The target was the bacterial acyl-coenzyme A thioesterase PaaI.

Target sequence: MKDPFMAHLGFAVLHLAPGEAVVAGEVGEAHLNLHGTAHGGFLYALADSAFALASNSRGPAVALSCRMDYFRPLALGARVEARAKEVNLSRRTATYEVEVVAEGKKVALFIGTVFRLGGEAA

Starting minibinder sequence: SPADREEKIDLKIELIYYFRKLAMVAMENGDSEEKIEAYQEEYQSIMEAAEDDDDISAEELKAFVKEFKEMWEEAKARN

In silico complex, binder last:
């Protein structure tokens, strides 16, 4: 089962384990910016999808903050992966690093923190 | 196989979904922290056992998804 947004964007989940997820996509014509390269929003959605899967694999969580740095443009047809890993897990929050990689090169980095709903009582 | 692995990933996503629904309803019902923690411990044990796709069968995952769906339905009925 994929959420409708991931299905719409053509994302595939390649790996899912506690605190880890890998999501893959391909840059299509509908995903381009005015310069003819992958839209930052498309790459953000890919990273956010991996982040959501990795974080929610630990229990109910909602995004608190997310930030993304973009390093390289990607052309039409590029195959891209978002690789989420857990870098901190605590009672109320957890933080994930998501590398966005194409052709063996890091093209963006996403950092996200979730509020863990099951950890509300401190 | 690739098809088997894809099916197991899909079932893990369903398990995340039903556990989230169960946990949310249990909190809304005012269930004890001990009861909610028991659900979480069972869920966590399954996900850890399923970390390597070869260590759990699709049949086992389907059974766990069904179990959590049923627990959610029971918790919802108590609301």
């Amino acid at each position: 089962m994929k959420d409708p947004f991931m299905a719409h964007l053509g994302f595939a989940v390649l790996h899912l384990a506690p605190g880890e997820a890998v999501v893959a996509g391909e840059v299509g014509e509908a995903h381009l910016n005015l310069h003819g390269t992958a839209h930052g929003g498309f790459l953000y959605a890919l990273a956010d999808s991996a982040f959501a899967l990795a974080s929610n694999s630990r229990g109910p969580a909602v995004a608190l903050s997310c930030r993304m740095d973009y390093f390289r443009p990607l052309a039409l047809g590029a195959r891209v992966e978002a690789r989420a890993k857990e870098v901190n897990l605590s009672r109320r929050t957890a933080t994930y690093e998501v590398e966005v990689v194409a052709e063996g090169k890091k093209v963006a980095l996403f950092i996200g923190t979730v509020f863990r709903l099951g950890g509300e009582a401190a | 196989s690739p098809a088997d692995r894809e099916e197991k990933i899909d079932l893990k996503i369903e398990l995340i979904y039903y556990f989230r629904k169960l946990a949310m309803v249990a909190m809304e019902n005012g269930d004890s922290e001990e009861k909610i923690e028991a659900y979480q411990e069972e869920y966590q044990s399954i996900m850890e056992a399923a970390e390597d796709d070869d260590d759990i069968s699709a049949e086992e995952l389907k059974a766990f998804v069904k179990e959590f769906k049923e627990m959610w339905e029971e918790a919802k009925a108590r609301n």

All structures and outcomes described here were computed from models of the binding interface, not measured.

The first design changed the binder's Ile13 to Glu, Glu48 to Asp and Glu51 to Met, and predicted affinity was much lower. Ile13 had rested against the target's Val13, Leu16 and Leu53; glutamate lost Leu53, and the binder's Arg20 lost its hydrogen bond to the target's Ala61 backbone. Positions 48 and 51 stayed near the target's Pro18. A charge in a hydrophobic patch was a plausible cause, though the edits were not separated.

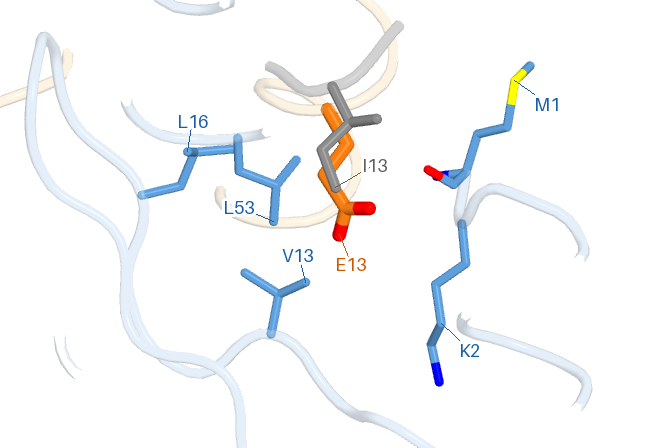
Ile13 to Glu beside target Val13, Leu16 and Leu53, with the old side chain gray, the new one orange and target residues blue. The close-ups each come from a single predicted structure, whose polar contacts are dashed; the discussion ignores those that don't recur across predictions.

Changing Glu33 to Arg, in the binder's second helix, was predicted to diminish binding. Glutamate had only grazed the target's Ala121, whereas arginine formed a salt bridge with its Glu120. That seemingly favorable pairing did not explain the loss.

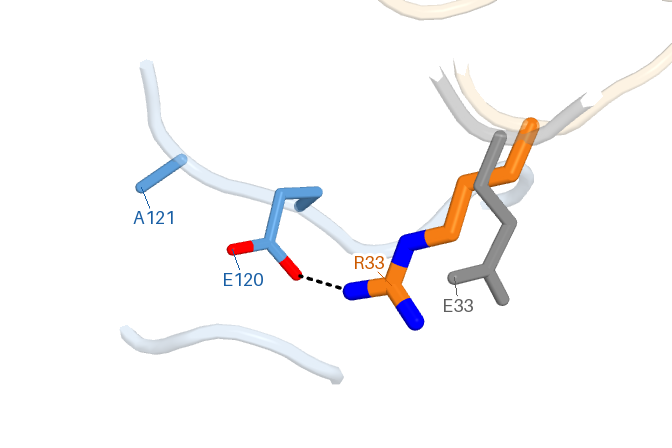
Glu33 to Arg near target Glu120 and Ala121.

With Met47 to Ile, the binder was predicted to bind worse. Methionine had lightly touched the target's Pro18 and Ser57, while isoleucine pressed against Pro18 and left Ser57. A stiff, branched side chain may have fitted this space less well than a flexible one.

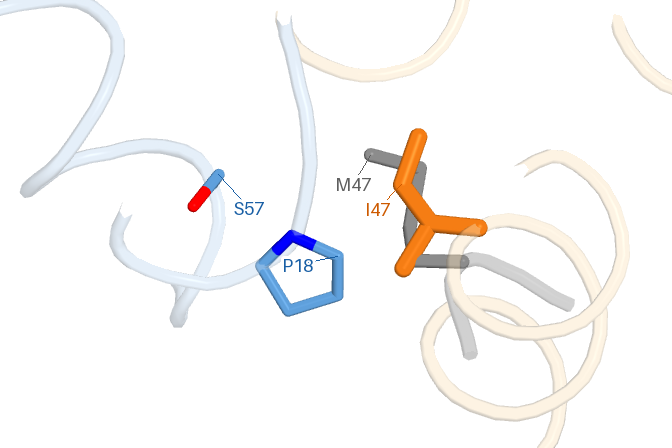
Met47 to Ile near target Pro18 and Ser57.

Met47 to Tyr was predicted to be very harmful. The binder could not be placed on the target with confidence, so no new contacts could be read. The ring may have been too bulky for the space by the target's Pro18 and Ser57.

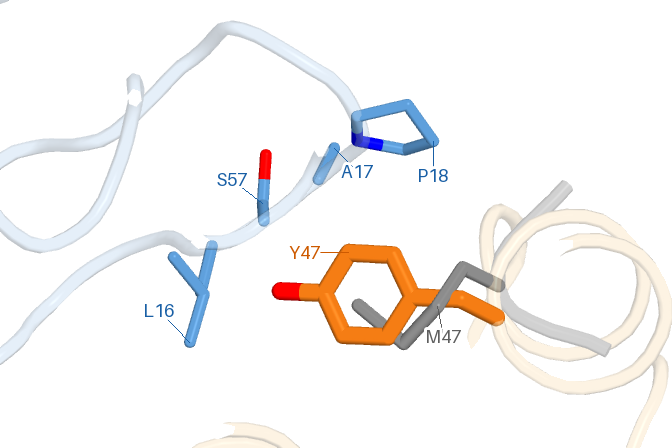
Met47 to Tyr with target Leu16, Ala17, Pro18 and Ser57.

Glu51 to Ala was predicted to boost binding, and this design replaced the start as the running best. Glutamate had lain against the target's Pro18; alanine just brushed Ala17 and Pro18, and the binder's Lys12 gained packing against the target's Leu16. Removing a charge from beside a nonpolar ring probably helped.

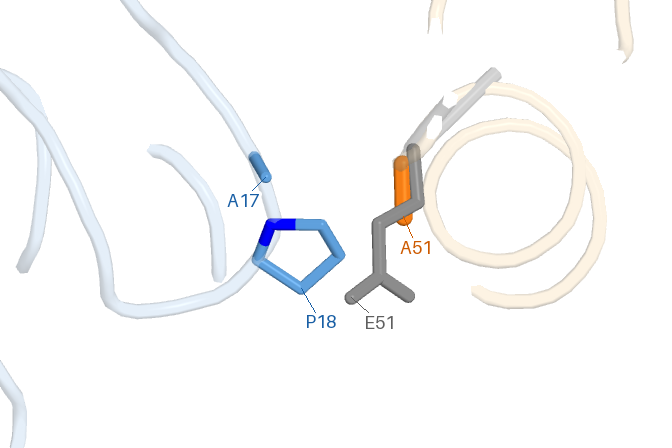
Glu51 to Ala beside target Ala17 and Pro18.

The next design combined Ile13 to Arg, Met27 to Tyr and Met47 to Ala, and was predicted to bind far worse. Arginine kept the target's Val13 but lost Leu16 and Leu53, and alanine no longer reached Ser57. Tyrosine added contact with the target's Leu117 and a hydrogen bond to the Gly118 backbone. Blame could not be assigned, but a large loss had now accompanied either charge at binder position 13.

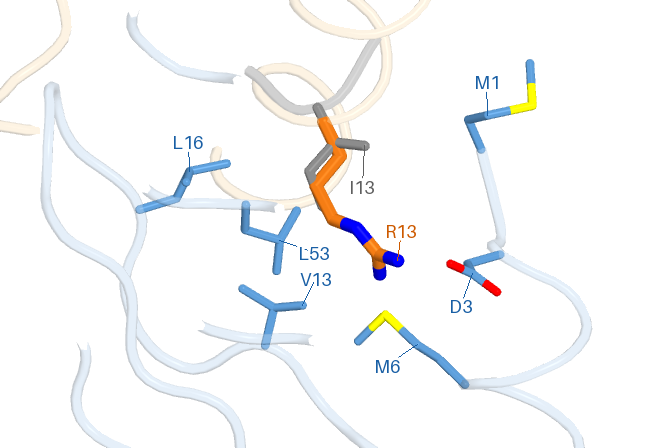
Ile13 to Arg facing target Val13, Leu16 and Leu53.

For Ile9 to Trp, in the first helix, predicted affinity was far lower. Isoleucine had nestled against Val13 and Leu14 on a target strand, and with tryptophan the modelled placement became unreliable. The site probably lacked room for so large a ring.

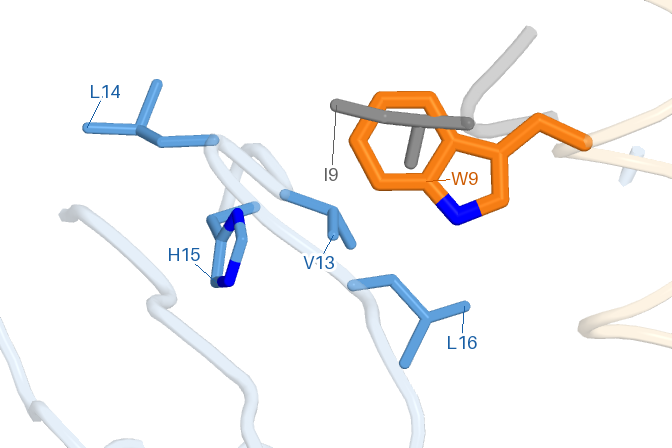
Ile9 to Trp along target Val13, Leu14, His15 and Leu16.

Phe19 to Asn was predicted to be helpful and was carried into the running best. Phenylalanine had covered the target's loop at Gly59 and Pro60, which asparagine only skimmed. The binder's Tyr43 gained contact with Gly59 and a hydrogen bond to the target's Asn56 backbone, and its Gln44 bonded to the Arg58 backbone, although its Met24 left the target's Leu117. Removing the ring may have let the second helix settle against the loop.

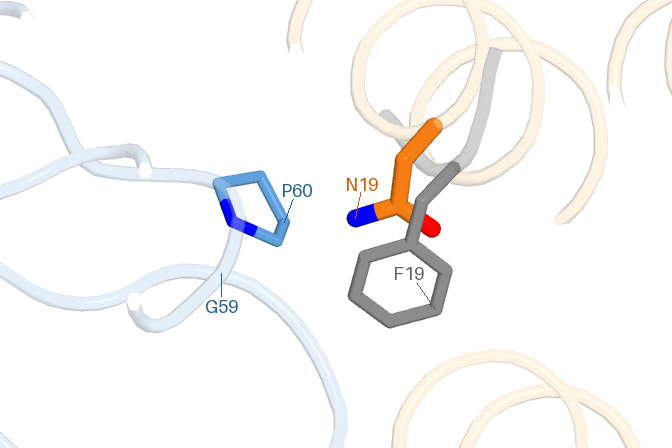
Phe19 to Asn beside target Gly59 and Pro60.

Together, Ala23 to Glu, Tyr43 to Trp and Met47 to Phe were predicted to diminish binding sharply. Glutamate put a charge against the target's Pro60. Tryptophan kept contact with Ser57 but lost Gly59 and tyrosine's backbone hydrogen bonds. Phenylalanine spread across the target's Leu16, Ala17, Pro18 and Ser57, while the binder's Glu48 lost its packing with Pro18. Crowding was plausible, but no edit was isolated.

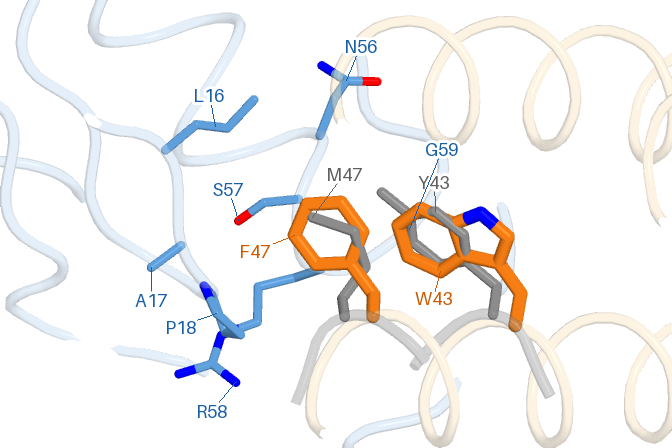
Tyr43 to Trp and Met47 to Phe near target Pro18, Ser57 and Gly59.

Glu37 to Asp left predicted affinity about the same and was not kept. Glutamate had made no consistent contact, and aspartate only grazed the target's Gly119 and Glu120, suggesting a peripheral position.

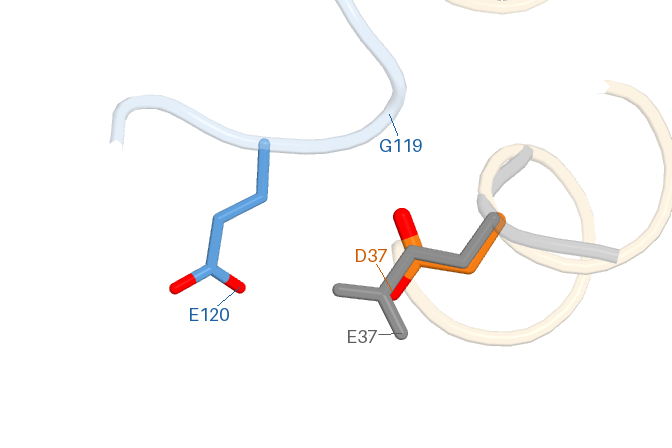
Glu37 to Asp near target Gly119 and Glu120.

Tyr17 to Arg was predicted to be harmless, but brought no gain and was set aside. The ring had leaned on the target's Met1, which arginine scarcely reached, so that contact apparently contributed little.

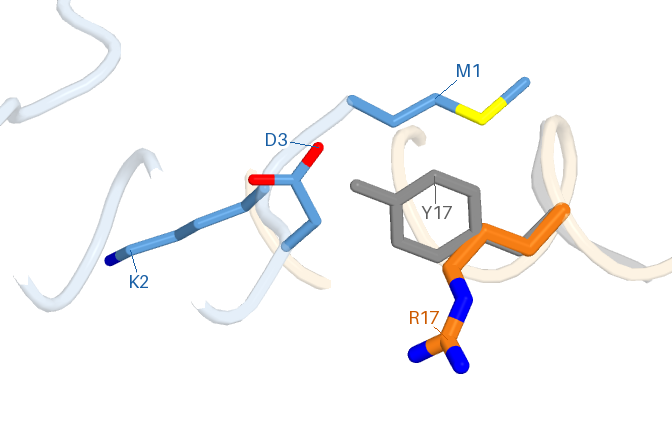
Tyr17 to Arg near target Met1, Lys2 and Asp3.

With Ile13 to Val, the design was predicted to bind about as well as the running best, which stood. Isoleucine by now packed only against the target's Val13; valine met Val13 and Leu53, and the binder's Tyr17 reached the target's Lys2. Unlike the charged replacements, valine preserved the nonpolar character that this patch seemed to prefer.

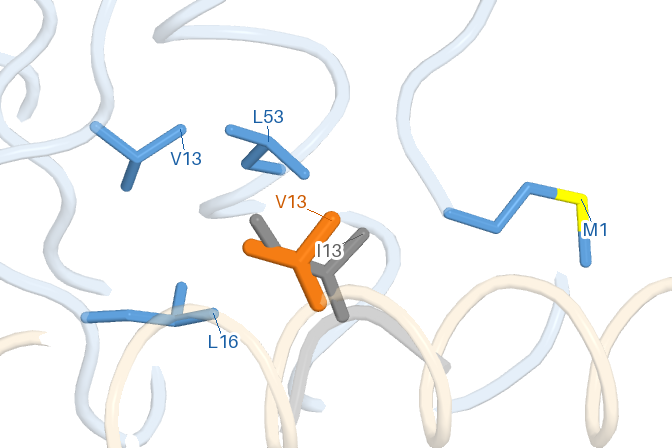
Ile13 to Val facing target Val13, Leu16 and Leu53.

Glu41 to Val made little difference to predicted binding and was dropped. Glutamate had no lasting contact, and valine merely brushed the target's Glu120. A salt bridge appeared between the binder's Glu33 and the target's Arg91, with no evident benefit.

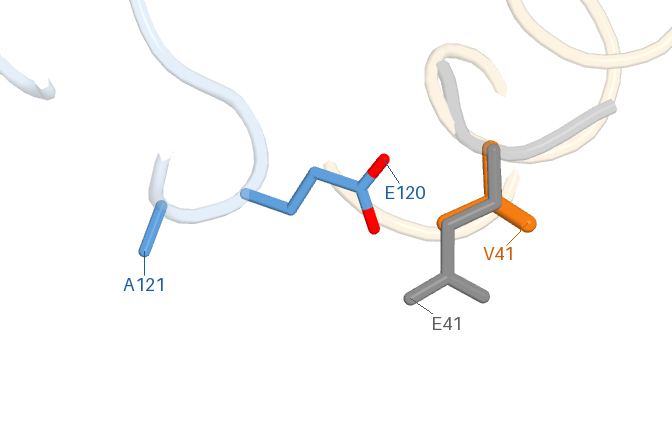
Glu41 to Val near target Glu120 and Ala121.

Glu14 to Arg was likewise predicted to be neutral and was not adopted. Either side chain lay against the target's Met1, suggesting that the sign of the charge mattered little there.

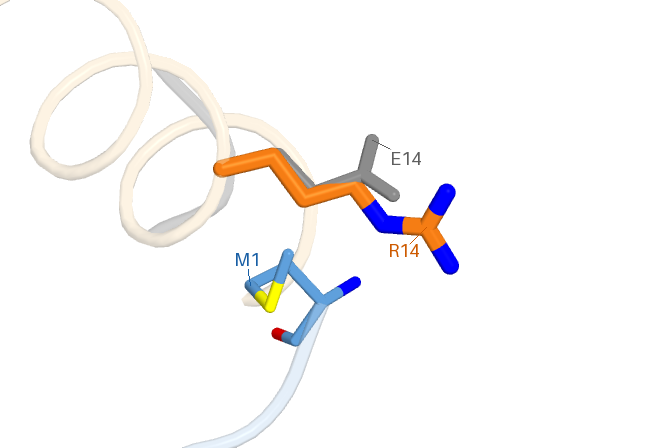
Glu14 to Arg beside target Met1.

Predicted affinity was lower for Gln40 to Asn. Glutamine had sat lightly by the target's Gly59 and Pro60, whereas the shorter asparagine hydrogen-bonded to the Gly118 backbone. Meanwhile the binder's Arg20 lost its bond to the target's Asn56, and its Tyr43 lost the bond to the Ser57 backbone. A bond at the edge seemed to have come at the expense of more central ones.

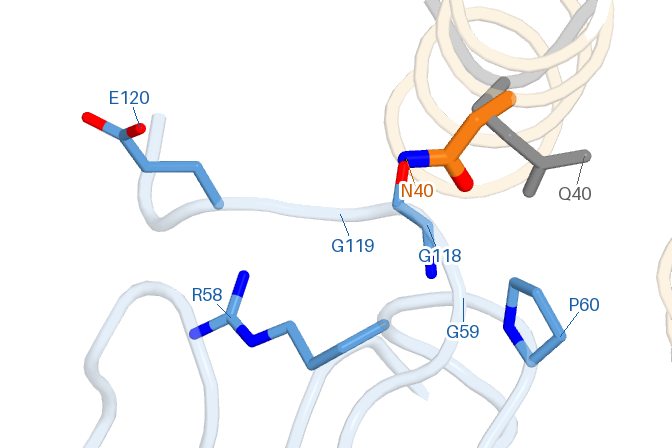
Gln40 to Asn near target Gly59, Pro60 and Gly118.

A design with Glu14 to Gln, Asn19 to Ser and Glu48 to Ala was predicted to bind worse. Glutamine still met the target's Met1, but serine lost touch with the Gly59 and Pro60 loop, and alanine gave up a salt bridge to Arg58 and most contact with Pro18. The binder's Ala23, Tyr43 and Met47 also lost packing along target residues 57 to 60, although its Met24 regained Leu117. Looser seating on that stretch may have caused the decline, which could not be traced to one edit.

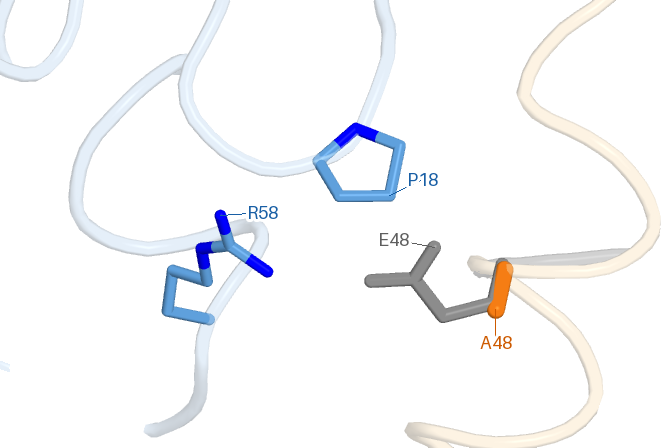
Glu48 to Ala near target Pro18 and Arg58.

Ile16 to Val was predicted to leave binding essentially unchanged, and isoleucine was retained. It had contacted the target's Leu16, Asn56 and Ser57, of which valine kept only Asn56. The binder's Met24 returned to the target's Leu117, perhaps offsetting the loss.

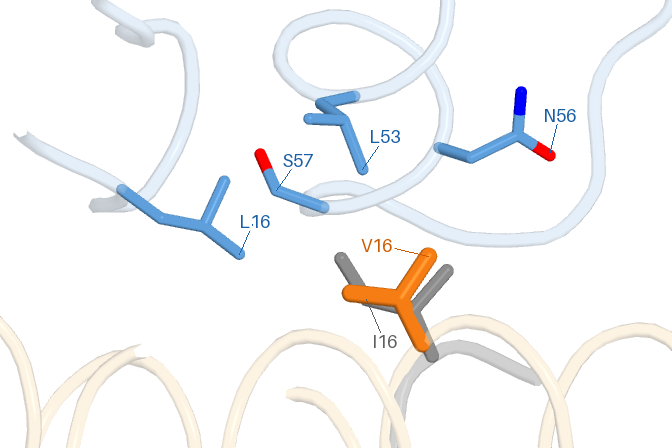
Ile16 to Val near target Leu16, Asn56 and Ser57.

Glu6 to Gln, Glu41 to Arg and Tyr43 to Phe were together predicted to boost binding, and all entered the running best. Neither glutamate had engaged the target consistently; glutamine now hydrogen-bonded to its Val13 backbone, and arginine brushed its Glu120. Phenylalanine gave up tyrosine's backbone hydrogen bonds but lay along the target's Ser57, Arg58 and Gly59. The hydroxyl was evidently dispensable in this combination, though no single edit could be credited.

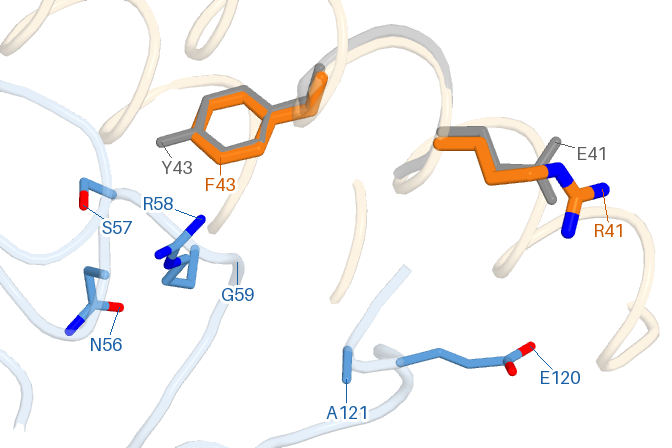
Tyr43 to Phe and Glu41 to Arg with target Ser57, Arg58, Gly59 and Glu120.

Glu48 to Ala, this time alone, was predicted to be harmless but no better, and was not kept. Close contact with the target's Pro18 dwindled to a light touch. This hinted that the edit had not driven the earlier loss with Gln14 and Ser19, although the surrounding binder had since changed.

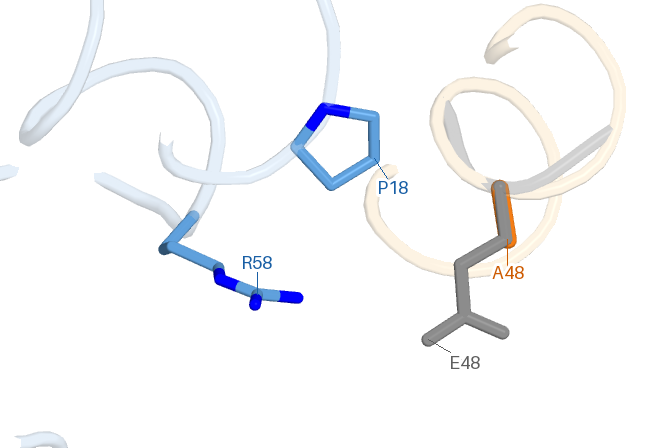
Glu48 to Ala beside target Pro18 and Arg58.

The best design overall carried Glu6 to Gln, Phe19 to Asn, Glu41 to Arg, Tyr43 to Phe and Glu51 to Ala. It was predicted to bind far better than the start, with a confidently modelled interface.

Final sequence: SPADRQEKIDLKIELIYYNRKLAMVAMENGDSEEKIEAYQREFQSIMEAAADDDDISAEELKAFVKEFKEMWEEAKARN

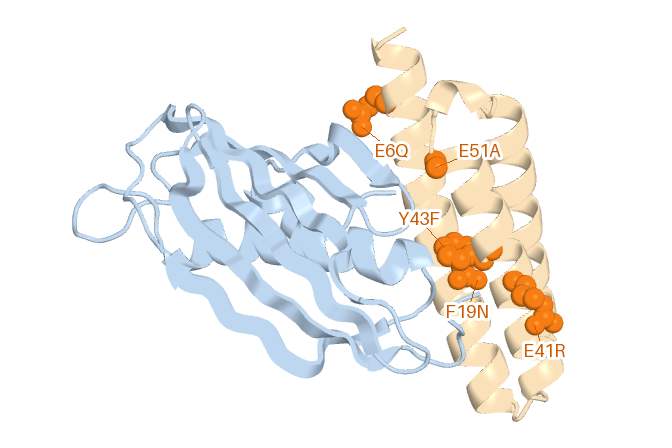
The final complex, with the target pale blue, the binder pale orange and side chains that differ from the start as orange spheres.

Along the target's Val13 to Leu16 strand and neighboring helix, the predictions favored modest aliphatic side chains at binder positions 9, 13 and 16, with valine tolerated at 13 and 16. Hydrogen bonds flanked this patch, from the binder's Gln6 and Lys12 to the strand backbone and from its Arg20 to the target's Asn56 and Ala61. Against target residues 57 to 60, the favored binder had Asn rather than Phe at 19, Ala at 23, Gln at 40 and 44, a Phe or Tyr ring at 43 and flexible Met at 47. Beside the target's Pro18, small, uncharged Ala was preferred to Glu at 51, while binder positions 14, 17, 37, 41 and 48 tolerated substitution.

The predictions argued against Trp at binder position 9, branched or aromatic residues at 47, Arg at 33 and Asn at 40, and, from combined edits only, against charge at 13 and Trp at 43. New polar contacts near the target's Gly118 and Glu120 did not by themselves improve predicted binding, and a comfortable fit along the strand and central loop appeared to matter more.